Client: The target is a DUF3168 domain-containing protein from the Terrabacteria group: MILDDIKSFIVQNALADESVIKYDYDSAKGEDLLLLTLCDNIPCDLAMRSRVRITVKFSDLKLTRDTCFALYNLLFPEDNFQKAIVVNGKTMHIKLNQGPYFADKDPSKRHGYVLDITVTYNR

The starting antibody Fv, with heavy (HC) and light (LC) chains each numbered sequentially, is: VH: EVHLQQSGPELVKPGASVKMSCKTSGYTFELYSMHWMKQSHGKSLEWIGGIFPYNGEITYNQKFKVRATLTVGRSSSTAYMDLRSLTSEDSAVYYCVRAFGLDIGIFDVWGAGTTVTVSS VL: DIVLTQSPGSLTVSLGQRATISCRASESLYSGFFNELHWYQQKPGQSPKLLIYRASTLAFGIPARFNGSGSGTDFALTINPVEADDVATYFCQQGSKSPATFGGGTKLEIK

This is the structural model for those sequences.
Amino acid sequence: MILDDIKSFIVQNALADESVIKYDYDSAKGEDLLLLTLCDNIPCDLAMRSRVRITVKFSDLKLTRDTCFALYNLLFPEDNFQKAIVVNGKTMHIKLNQGPYFADKDPSKRHGYVLDITVTYNR
Amino acid sequence: EVHLQQSGPELVKPGASVKMSCKTSGYTFELYSMHWMKQSHGKSLEWIGGIFPYNGEITYNQKFKVRATLTVGRSSSTAYMDLRSLTSEDSAVYYCVRAFGLDIGIFDVWGAGTTVTVSS
Amino acid sequence: DIVLTQSPGSLTVSLGQRATISCRASESLYSGFFNELHWYQQKPGQSPKLLIYRASTLAFGIPARFNGSGSGTDFALTINPVEADDVATYFCQQGSKSPATFGGGTKLEIK
């Protein structure tokens, strides 16, 4: 599953512990959260194209912003908005859709930063 | 809860080998590298090396590479260190440590240590 | 190997005072958009405990009276106010280049 590979990349780059990384649904009770949402998943010949929204909501606002921007800079160094990365032997082609951006309309009043990407990979 | 359970103390003679274990629980073993540290009595810590359980990739401190061997048992979520050709200078506490991030990473969870005593 | 020099080697303070421990690196620890300098507390008879990572980020469950600062080659750990539970040896550690290296430690005592 592509979200498992993105989670591995995040943990392996020391951006968030696995305990705060959740898929698709925000079940946190104000605790630190890094949410991976699979927004679209399209098979294309020998590849899959997945749209993934990464939402960071930590109690520390500076850490929230710094974590999201660190992830952006790892994926898109020098603002190259398209990059191939390798995680656990799997090559993934990452394209920036939008972000990082501040999301202040969370019903829980927790502030977040969002990074929206498209991932293309073979299976 | 993340927990690292290290094997008990070892009393050995010079020239012997020792194999220590570090059984883990409370986290996904394959997501984090496991590292080993040496601390001689009253001294600072020395990094021995680290192993990434997902693929078995190992990085050694060159000081220890000849005498230390790091392995993992993925099905048992256990890390091992074999230390060979022991001398009195190897008498120390040896820690297993979970690292957050690859290569060196951030050492966020420590075992209680295995005391090794090398006596003549 | 990167050498970390801690000062002072030992420090005695009164309860409620500020303690400052410095760590100087032989080369810059800035790597991959972070200063890879980490601080650990080791109480007598215990294993080390992560306090602060990447120069200034508090580890989970660490009280805010611990503070990390600095960048590049010069870093500091500040404890304010010092409490009785803080009697320990403090180590800095770099994760910028292999092999990982530790400072010599600073022993904190209470008057």
């Amino acid at each position: 599953m592509i979200l498992d590979d993105i989670k591995s990349f995040i943990v392996q780059n020391a951006l968030a512990d696995e305990s705060v990384i959740k898929y698709d649904y925000d079940s946190a009770k104000g605790e630190d959260l890094l949410l991976l949402t699979l927004c679209d998943n399209i098979p294309c010949d020998l590849a899959m194209r997945s749209r993934v929204r990464i939402t960071v909501k930590f109690s520390d606002l500076k850490l929230t912003r710094d974590t999201c921007f660190a992830l952006y800079n790892l994926l898109f160094p020098e603002d190259n908005f398209q990059k191939a990365i390798v995680v656990n032997g799997k090559t993934m082609h990452i394209k920036l859709n939008q972000g990082p951006y501040f999301a202040d309309k969370d019903p829980s009043k927790r502030h977040g930063y969002v990074l929206d990407i498209t991932v293309t990979y073979n299976r | 809860e993340v927990h690292l359970q290290q094997s008990g103390p070892e009393l050995v003679k010079p020239g012997a080998s020792v194999k220590m274990s570090c059984k883990t629980s409370g986290y996904t073993f394959e997501l984090y590298s496991m590292h080993w540290m040496k601390q001689s009595h009253g001294k600072s810590l020395e990094w021995i090396g680290g192993i990434f359980p997902y693929n078995g990739e190992i990085t050694y401190n060159q000081k220890f590479k000849v005498r230390a061997t790091l392995t993992v048992g993925r099905s048992s979520s256990t890390a091992y260190m074999d230390l060979r050709s022991l001398t009195s200078e190897d008498s120390a506490v040896y820690y297993c440590v979970r690292a957050f991030g690859l290569d060196i990473g951030i050492f966020d969870v420590w075992g209680a240590g295995t005391t090794v005593t090398v006596s003549s | 190997d990167i050498v970390l020099t801690q000062s002072p080697g030992s420090l005695t303070v009164s309860l409620g005072q500020r303690a400052t421990i410095s760590c100087r690196a032989s080369e810059s620890l800035y790597s991959g958009f972070f200063n890879e300098l980490h601080w650990y507390q080791q109480k007598p008879g215990q294993s080390p405990k992560l306090l602060i990572y990447r120069a200034s980020t508090l580890a989970f469950g660490i009280p805010a009276r611990f503070n990390g600062s600095g960048s590049g080659t010069d870093f500091a750990l500040t404890i304010n106010p010092v409490e009785a539970d803080d009697v320990a040896t403090y180590f800095c550690q770099q994760g910028s280049k292999s092999p990982a290296t530790f400072g010599g430690g600073t022993k904190l005592e209470i008057k």

Consultant: All structures and binding outcomes here are computer predictions, not measurements.

Client: Does the first trial, L to P at HC position 102 with F to L at LC position 34, render the binder less effective?

Consultant: Yes, far less effective in the prediction. HC L102, in CDR-H3, makes a backbone hydrogen bond with target Q12, while LC F34 rests against target L15 and A70. Proline lacks a backbone NH and leucine offers less surface than phenylalanine, so either swap could be responsible.

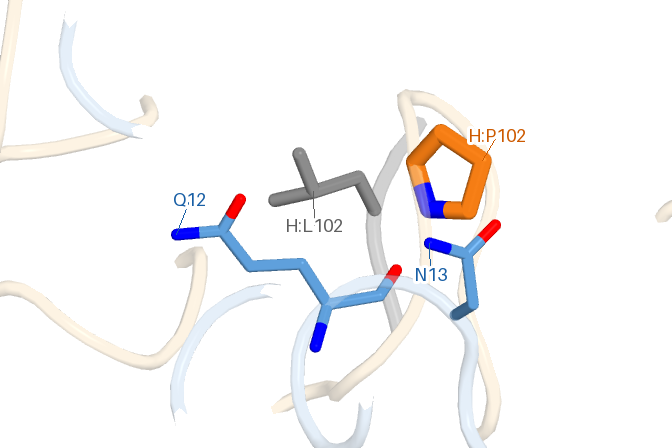
L to P at HC position 102 near target Q12 and N13, with the old side chain gray, the new orange and target residues blue. Throughout, dashed lines are the polar contacts of just the one model drawn; the text follows the consensus of the predictions, so the two can differ.

Client: Could Y to W at HC position 32, with Y to M at HC position 54, give a tighter hold?

Consultant: No, a much looser predicted hold. HC Y32, in CDR-H1, touches target V11 and E18 and hydrogen-bonds to D17 and the E18 backbone. HC Y54, in CDR-H2, meets target N88. Losing the Y32 hydroxyl may matter, but the variant has no reliable placement to inspect.

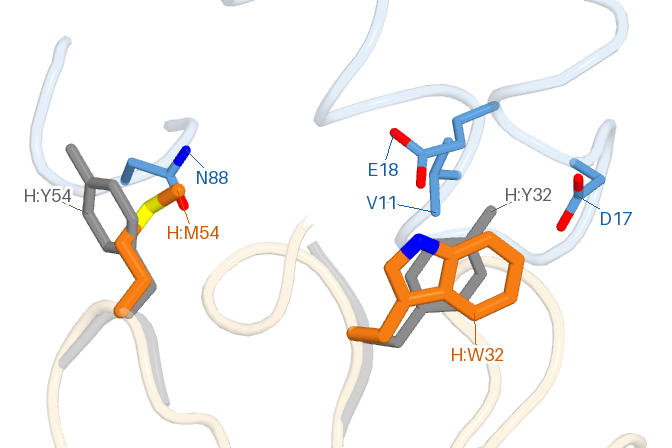
Y to W at HC position 32 and Y to M at 54, overlaid on the earlier pose with target V11, D17, E18 and N88.

Client: Is binding enhanced by Y to L at HC position 27?

Consultant: No, predicted binding is greatly diminished. HC Y27 only grazes target E18, so contacts don't explain this. Its ring may support the shape of CDR-H1.

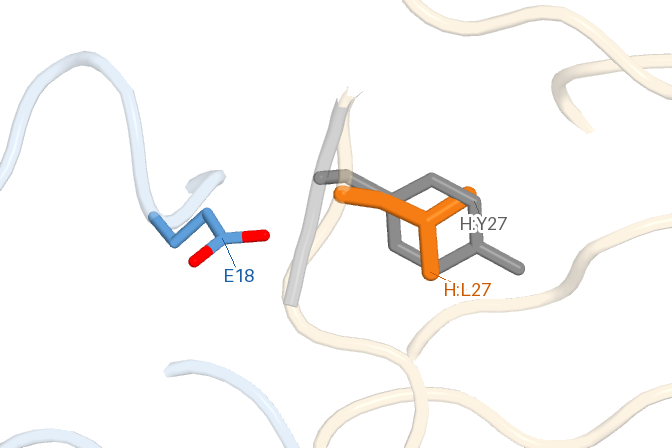
Y to L at HC position 27, beside target E18.

Client: Does Y to K at HC position 54, with E to Y at LC position 36, make it less effective?

Consultant: Yes, the predicted drop is large. A flexible, charged chain replaces the ring against target N88. LC E36, in CDR-L1, has no consistent target contact, though it could matter indirectly.

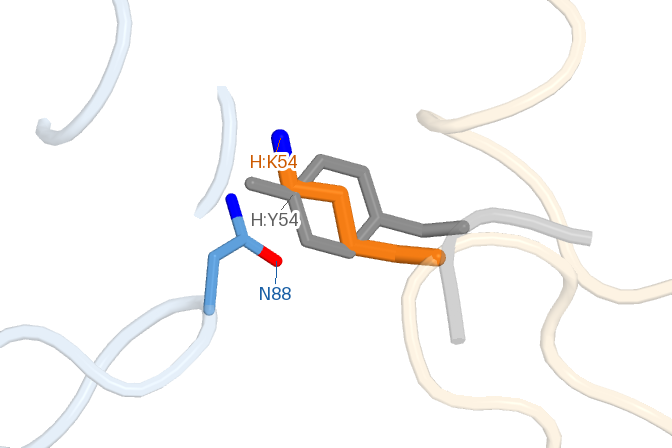
Y to K at HC position 54, beside target N88.

Client: Could L to N at HC position 31 and R to N at LC position 54 tighten the hold?

Consultant: No, the modelled hold is far looser. HC L31 lies against target S8 and E18. LC R54, in CDR-L2, hydrogen-bonds to the backbone of target N13 and A14. Asparagine plausibly lacks the first's nonpolar surface and the second's reach.

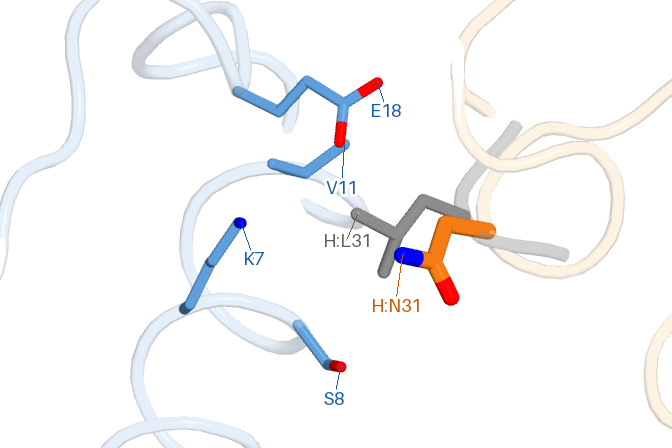
L to N at HC position 31, overlaid on the earlier pose with target K7, S8, V11 and E18.

Client: Is binding enhanced by L to I at HC position 102 plus F to I at LC position 34?

Consultant: No, it is sharply diminished in the model. Isoleucine keeps the backbone NH near target Q12, so proline's peculiarity cannot explain both trials. Both remove the LC ring over target L15 and A70, a shared suspect.

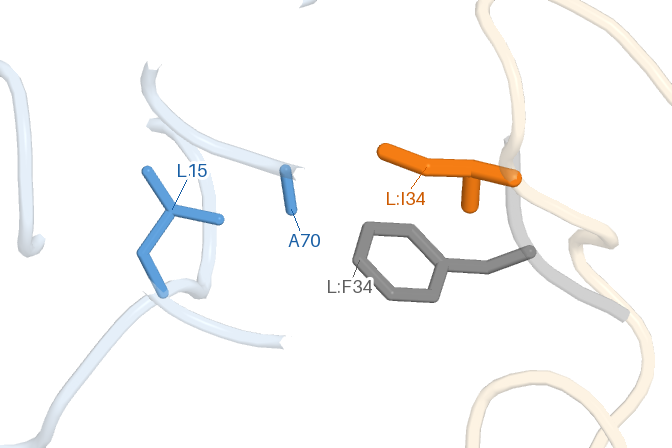
F to I at LC position 34, beside target L15 and A70.

Client: Do Y to K at HC position 27 and Y to H at HC position 32 render it less effective?

Consultant: Yes, much less, as computed. Lysine might suit the acidic target E18, but no dependable pose emerges. Histidine may be too short for tyrosine's bonds to D17 and E18, and losing HC Y27 is already costly alone.

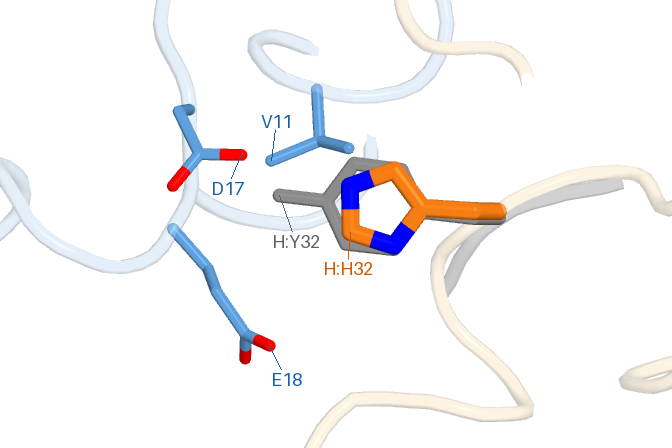
Y to H at HC position 32, overlaid on the earlier pose with target V11, D17 and E18.

Client: Could L to F at HC position 31, with Y to G at HC position 54, give a tighter hold?

Consultant: No, a far looser one is expected. Phenylalanine adds bulk near target S8 and E18, while glycine removes the whole side chain facing N88 and may loosen CDR-H2. Their effects can't be separated.

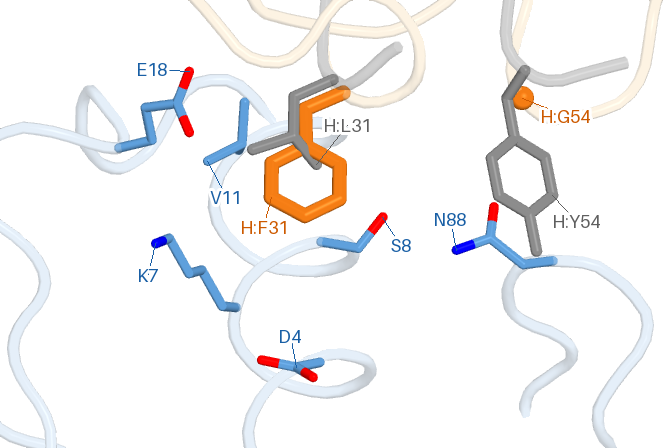
L to F at HC position 31 and Y to G at 54, with target D4, K7, S8, V11, E18 and N88.

Client: Is binding enhanced by L to F at HC position 31 with Y to K at HC position 54?

Consultant: No, predicted binding falls steeply. A long side chain facing target N88 brings no rescue. Every variant lacking HC Y54 fares badly, so phenylalanine at 31 may be blameless.

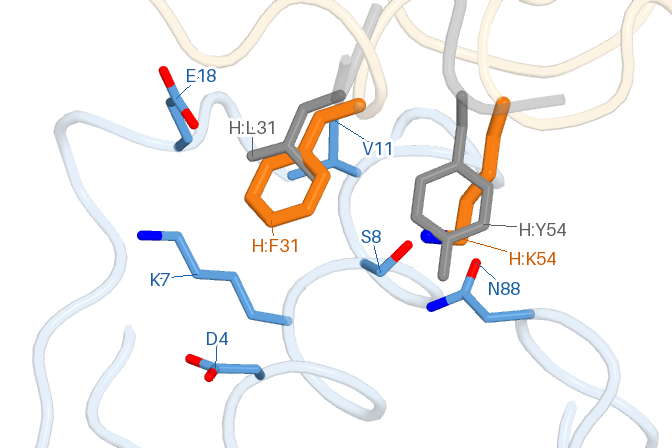
L to F at HC position 31 and Y to K at 54, with target D4, K7, S8, V11, E18 and N88.

Client: Does T to A at HC position 28, with R to Y at LC position 54, leave it less effective?

Consultant: Yes, markedly so in the model. HC T28 hydrogen-bonds to target E18 through both backbone and side chain, and alanine has no hydroxyl. Tyrosine probably cannot reproduce arginine's bonds to the target backbone either.

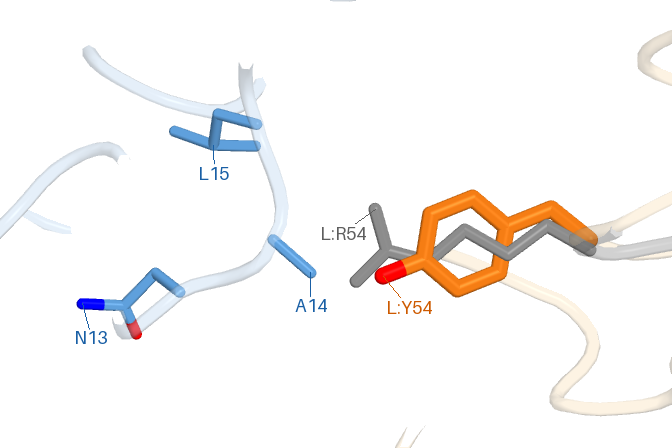
R to Y at LC position 54, overlaid on the earlier pose with target N13, A14 and L15.

Client: Could R to I at HC position 98 tighten the hold?

Consultant: No, the predicted hold is much looser. HC R98, in CDR-H3, forms a salt bridge with target D17. Isoleucine cannot, and probably leaves the repulsion between D17 and nearby HC D108 unbalanced.

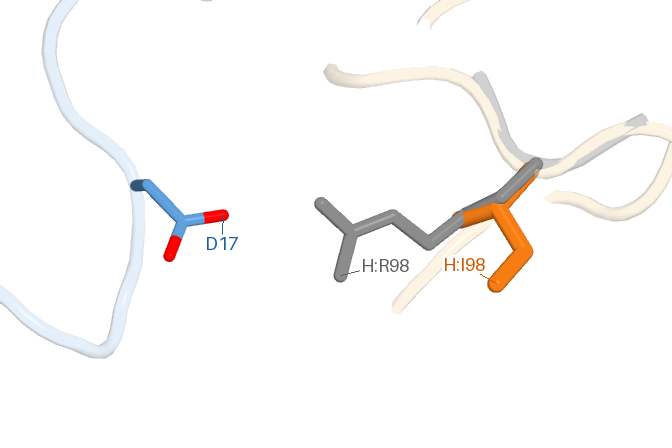
R to I at HC position 98, overlaid on the earlier pose with target D17.

Client: Is binding enhanced by F to L at LC position 34 with R to Y at LC position 54?

Consultant: No, computed binding is heavily diminished. Both residues address the target's N13 to L15 stretch, and the swaps remove a ring and a charged hydrogen-bond donor together. Neither is tested alone.

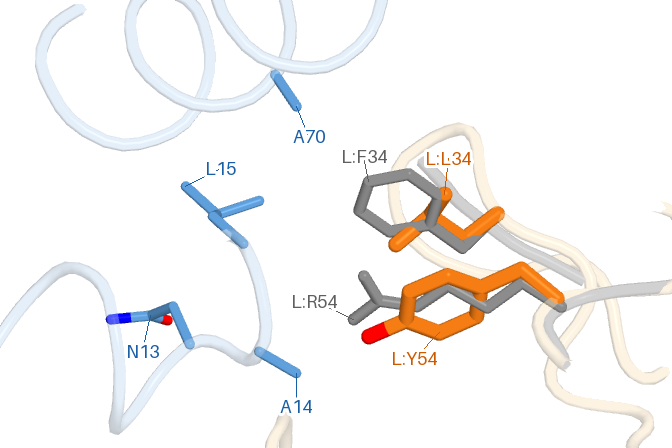
F to L at LC position 34 and R to Y at 54, overlaid on the earlier pose with target N13, A14, L15 and A70.

Client: Does Y to D at HC position 32 render it less effective?

Consultant: Yes, far less effective, the model suggests. Aspartate gives up the ring against target V11 and brings negative charge toward D17 and E18. Since variants carrying tryptophan or histidine also suffer, tyrosine's particular reach and hydroxyl seem important.

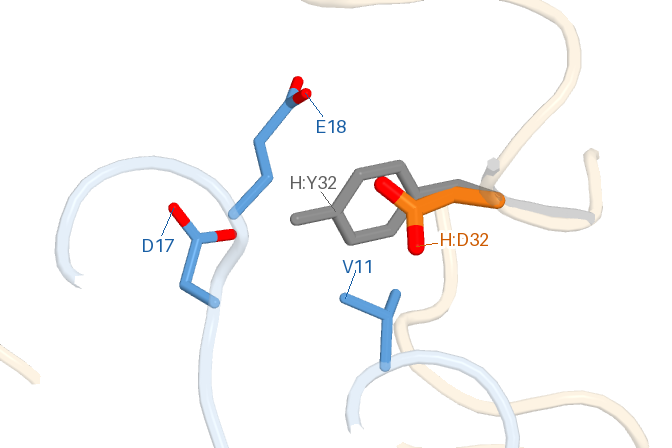
Y to D at HC position 32, overlaid on the earlier pose with target V11, D17 and E18.

Client: Could F to M at LC position 33 give a tighter hold?

Consultant: Yes, a tighter predicted hold, and this becomes the incumbent. LC F33, in CDR-L1, touches only target N73, whereas methionine reaches A70, N73 and L74, perhaps because it bends to fit that helix. Elsewhere, HC F100 gains contact with target D17, and HC F52 loses Q12.

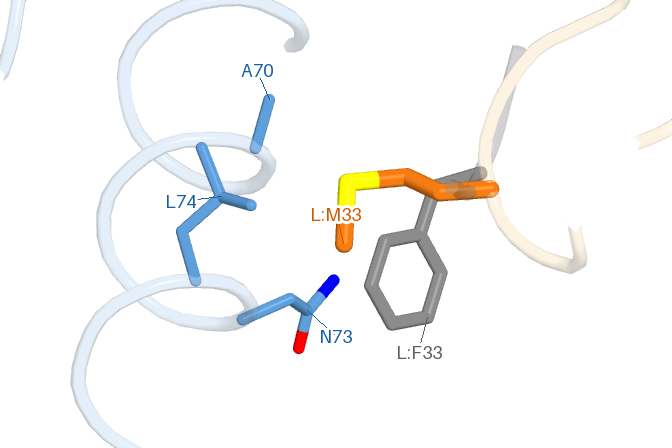
F to M at LC position 33, beside target A70, N73 and L74.

Client: Is the incumbent's binding enhanced by F to L at HC position 100 and T to F at LC position 57?

Consultant: Yes, enhanced in the prediction, so both carry forward. In CDR-H3, phenylalanine spans target A14 to D17, while leucine keeps A14 and A16 and adds V11, an entirely nonpolar set. In CDR-L2, threonine only brushes target L63, but the new ring settles against it. Either could help, although LC R54 loses its bond to the target N13 backbone.

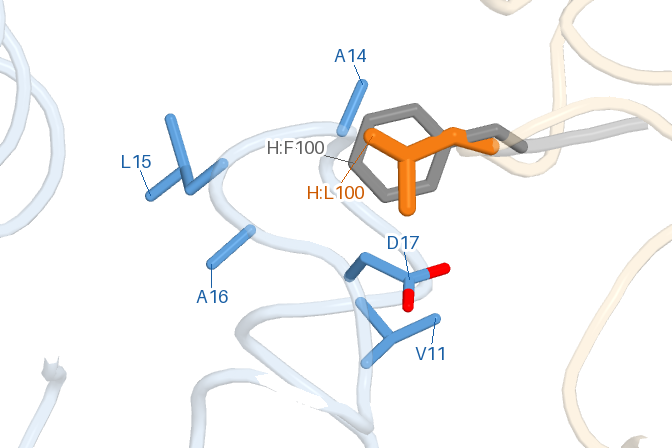
F to L at HC position 100, among target V11, A14, L15, A16 and D17.

Client: Do L to W at HC position 31 and L to N at HC position 102 make the incumbent less effective?

Consultant: No, it is predicted to be more effective, and both stay. Tryptophan keeps leucine's contacts with target S8, V11 and E18 and extends to K7. Asparagine preserves the contact and backbone bond with Q12, so leucine is dispensable there. HC Y54 also gains a hydrogen bond to the target N88 backbone. Broader coverage by tryptophan may help, but neither swap is isolated.

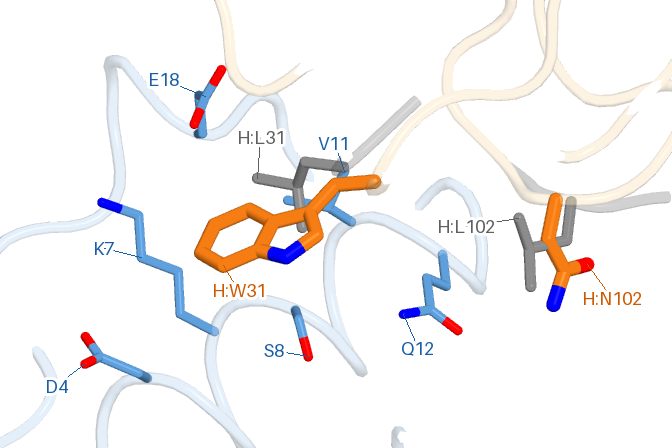
L to W at HC position 31 and L to N at 102, with target D4, K7, S8, V11, Q12 and E18.

Client: Could E to D at HC position 57, with M to F at LC position 33, tighten the hold?

Consultant: No, the predicted hold stays similar, and the incumbent remains. Neither acid in CDR-H2 steadily touches the target. LC M33 by now meets only target A70, while phenylalanine meets D66, F69 and A70. The extra contact brings no evident gain, and methionine's earlier advantage may depend on its surroundings.

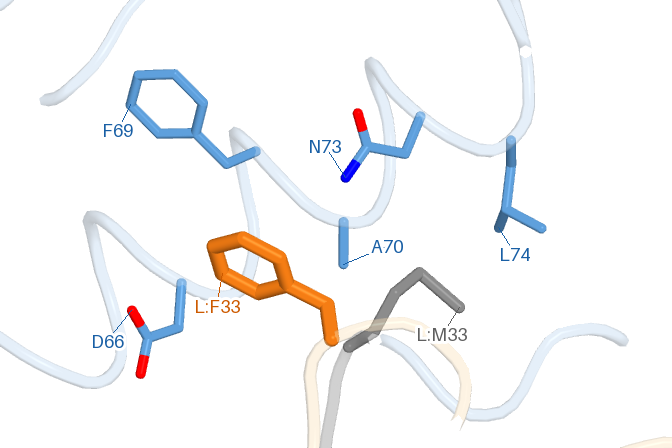
M to F at LC position 33, beside target D66, F69, A70, N73 and L74.

Client: Which design is best overall?

Consultant: The one carrying HC W31, L100 and N102 with LC M33 and F57, confidently modelled and predicted to bind far better than the start: VH: EVHLQQSGPELVKPGASVKMSCKTSGYTFEWYSMHWMKQSHGKSLEWIGGIFPYNGEITYNQKFKVRATLTVGRSSSTAYMDLRSLTSEDSAVYYCVRALGNDIGIFDVWGAGTTVTVSS VL: DIVLTQSPGSLTVSLGQRATISCRASESLYSGMFNELHWYQQKPGQSPKLLIYRASFLAFGIPARFNGSGSGTDFALTINPVEADDVATYFCQQGSKSPATFGGGTKLEIK

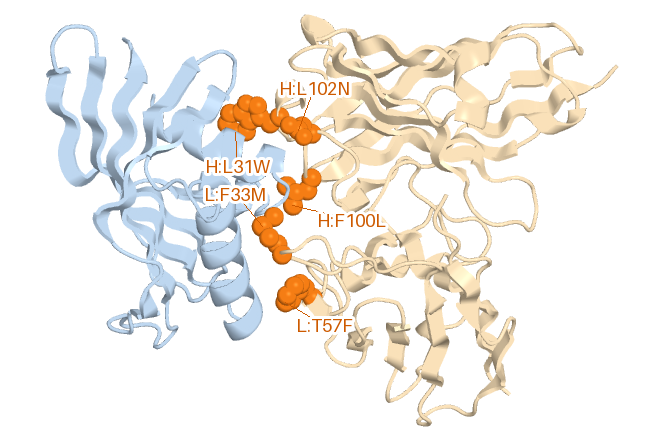
The final complex, with the target pale blue, the binder pale orange and changed side chains as orange spheres.

Client: What does this target want from a binder?

Consultant: The predictions favor polar anchors on target D17 and E18: arginine at HC 98, tyrosine at HC 32 and threonine at HC 28. They also favor backbone bonds from HC G101 and N102 to target V11 and Q12, and from LC R54 to target A14.

Around these, they favor nonpolar cover: HC W31 along the target's K7 to V11 helix, HC L100 over A14 and A16, LC F34 over L15 and A70, and LC F57 against K62 and L63. LC 33 accommodates methionine or phenylalanine in the final setting.

The clearest things to avoid are removing HC R98, putting an acid at HC 32 and trading HC Y27 for leucine. Replacing HC T28, HC Y54, LC F34 or LC R54 also looks unfavorable, though that evidence comes only from paired swaps.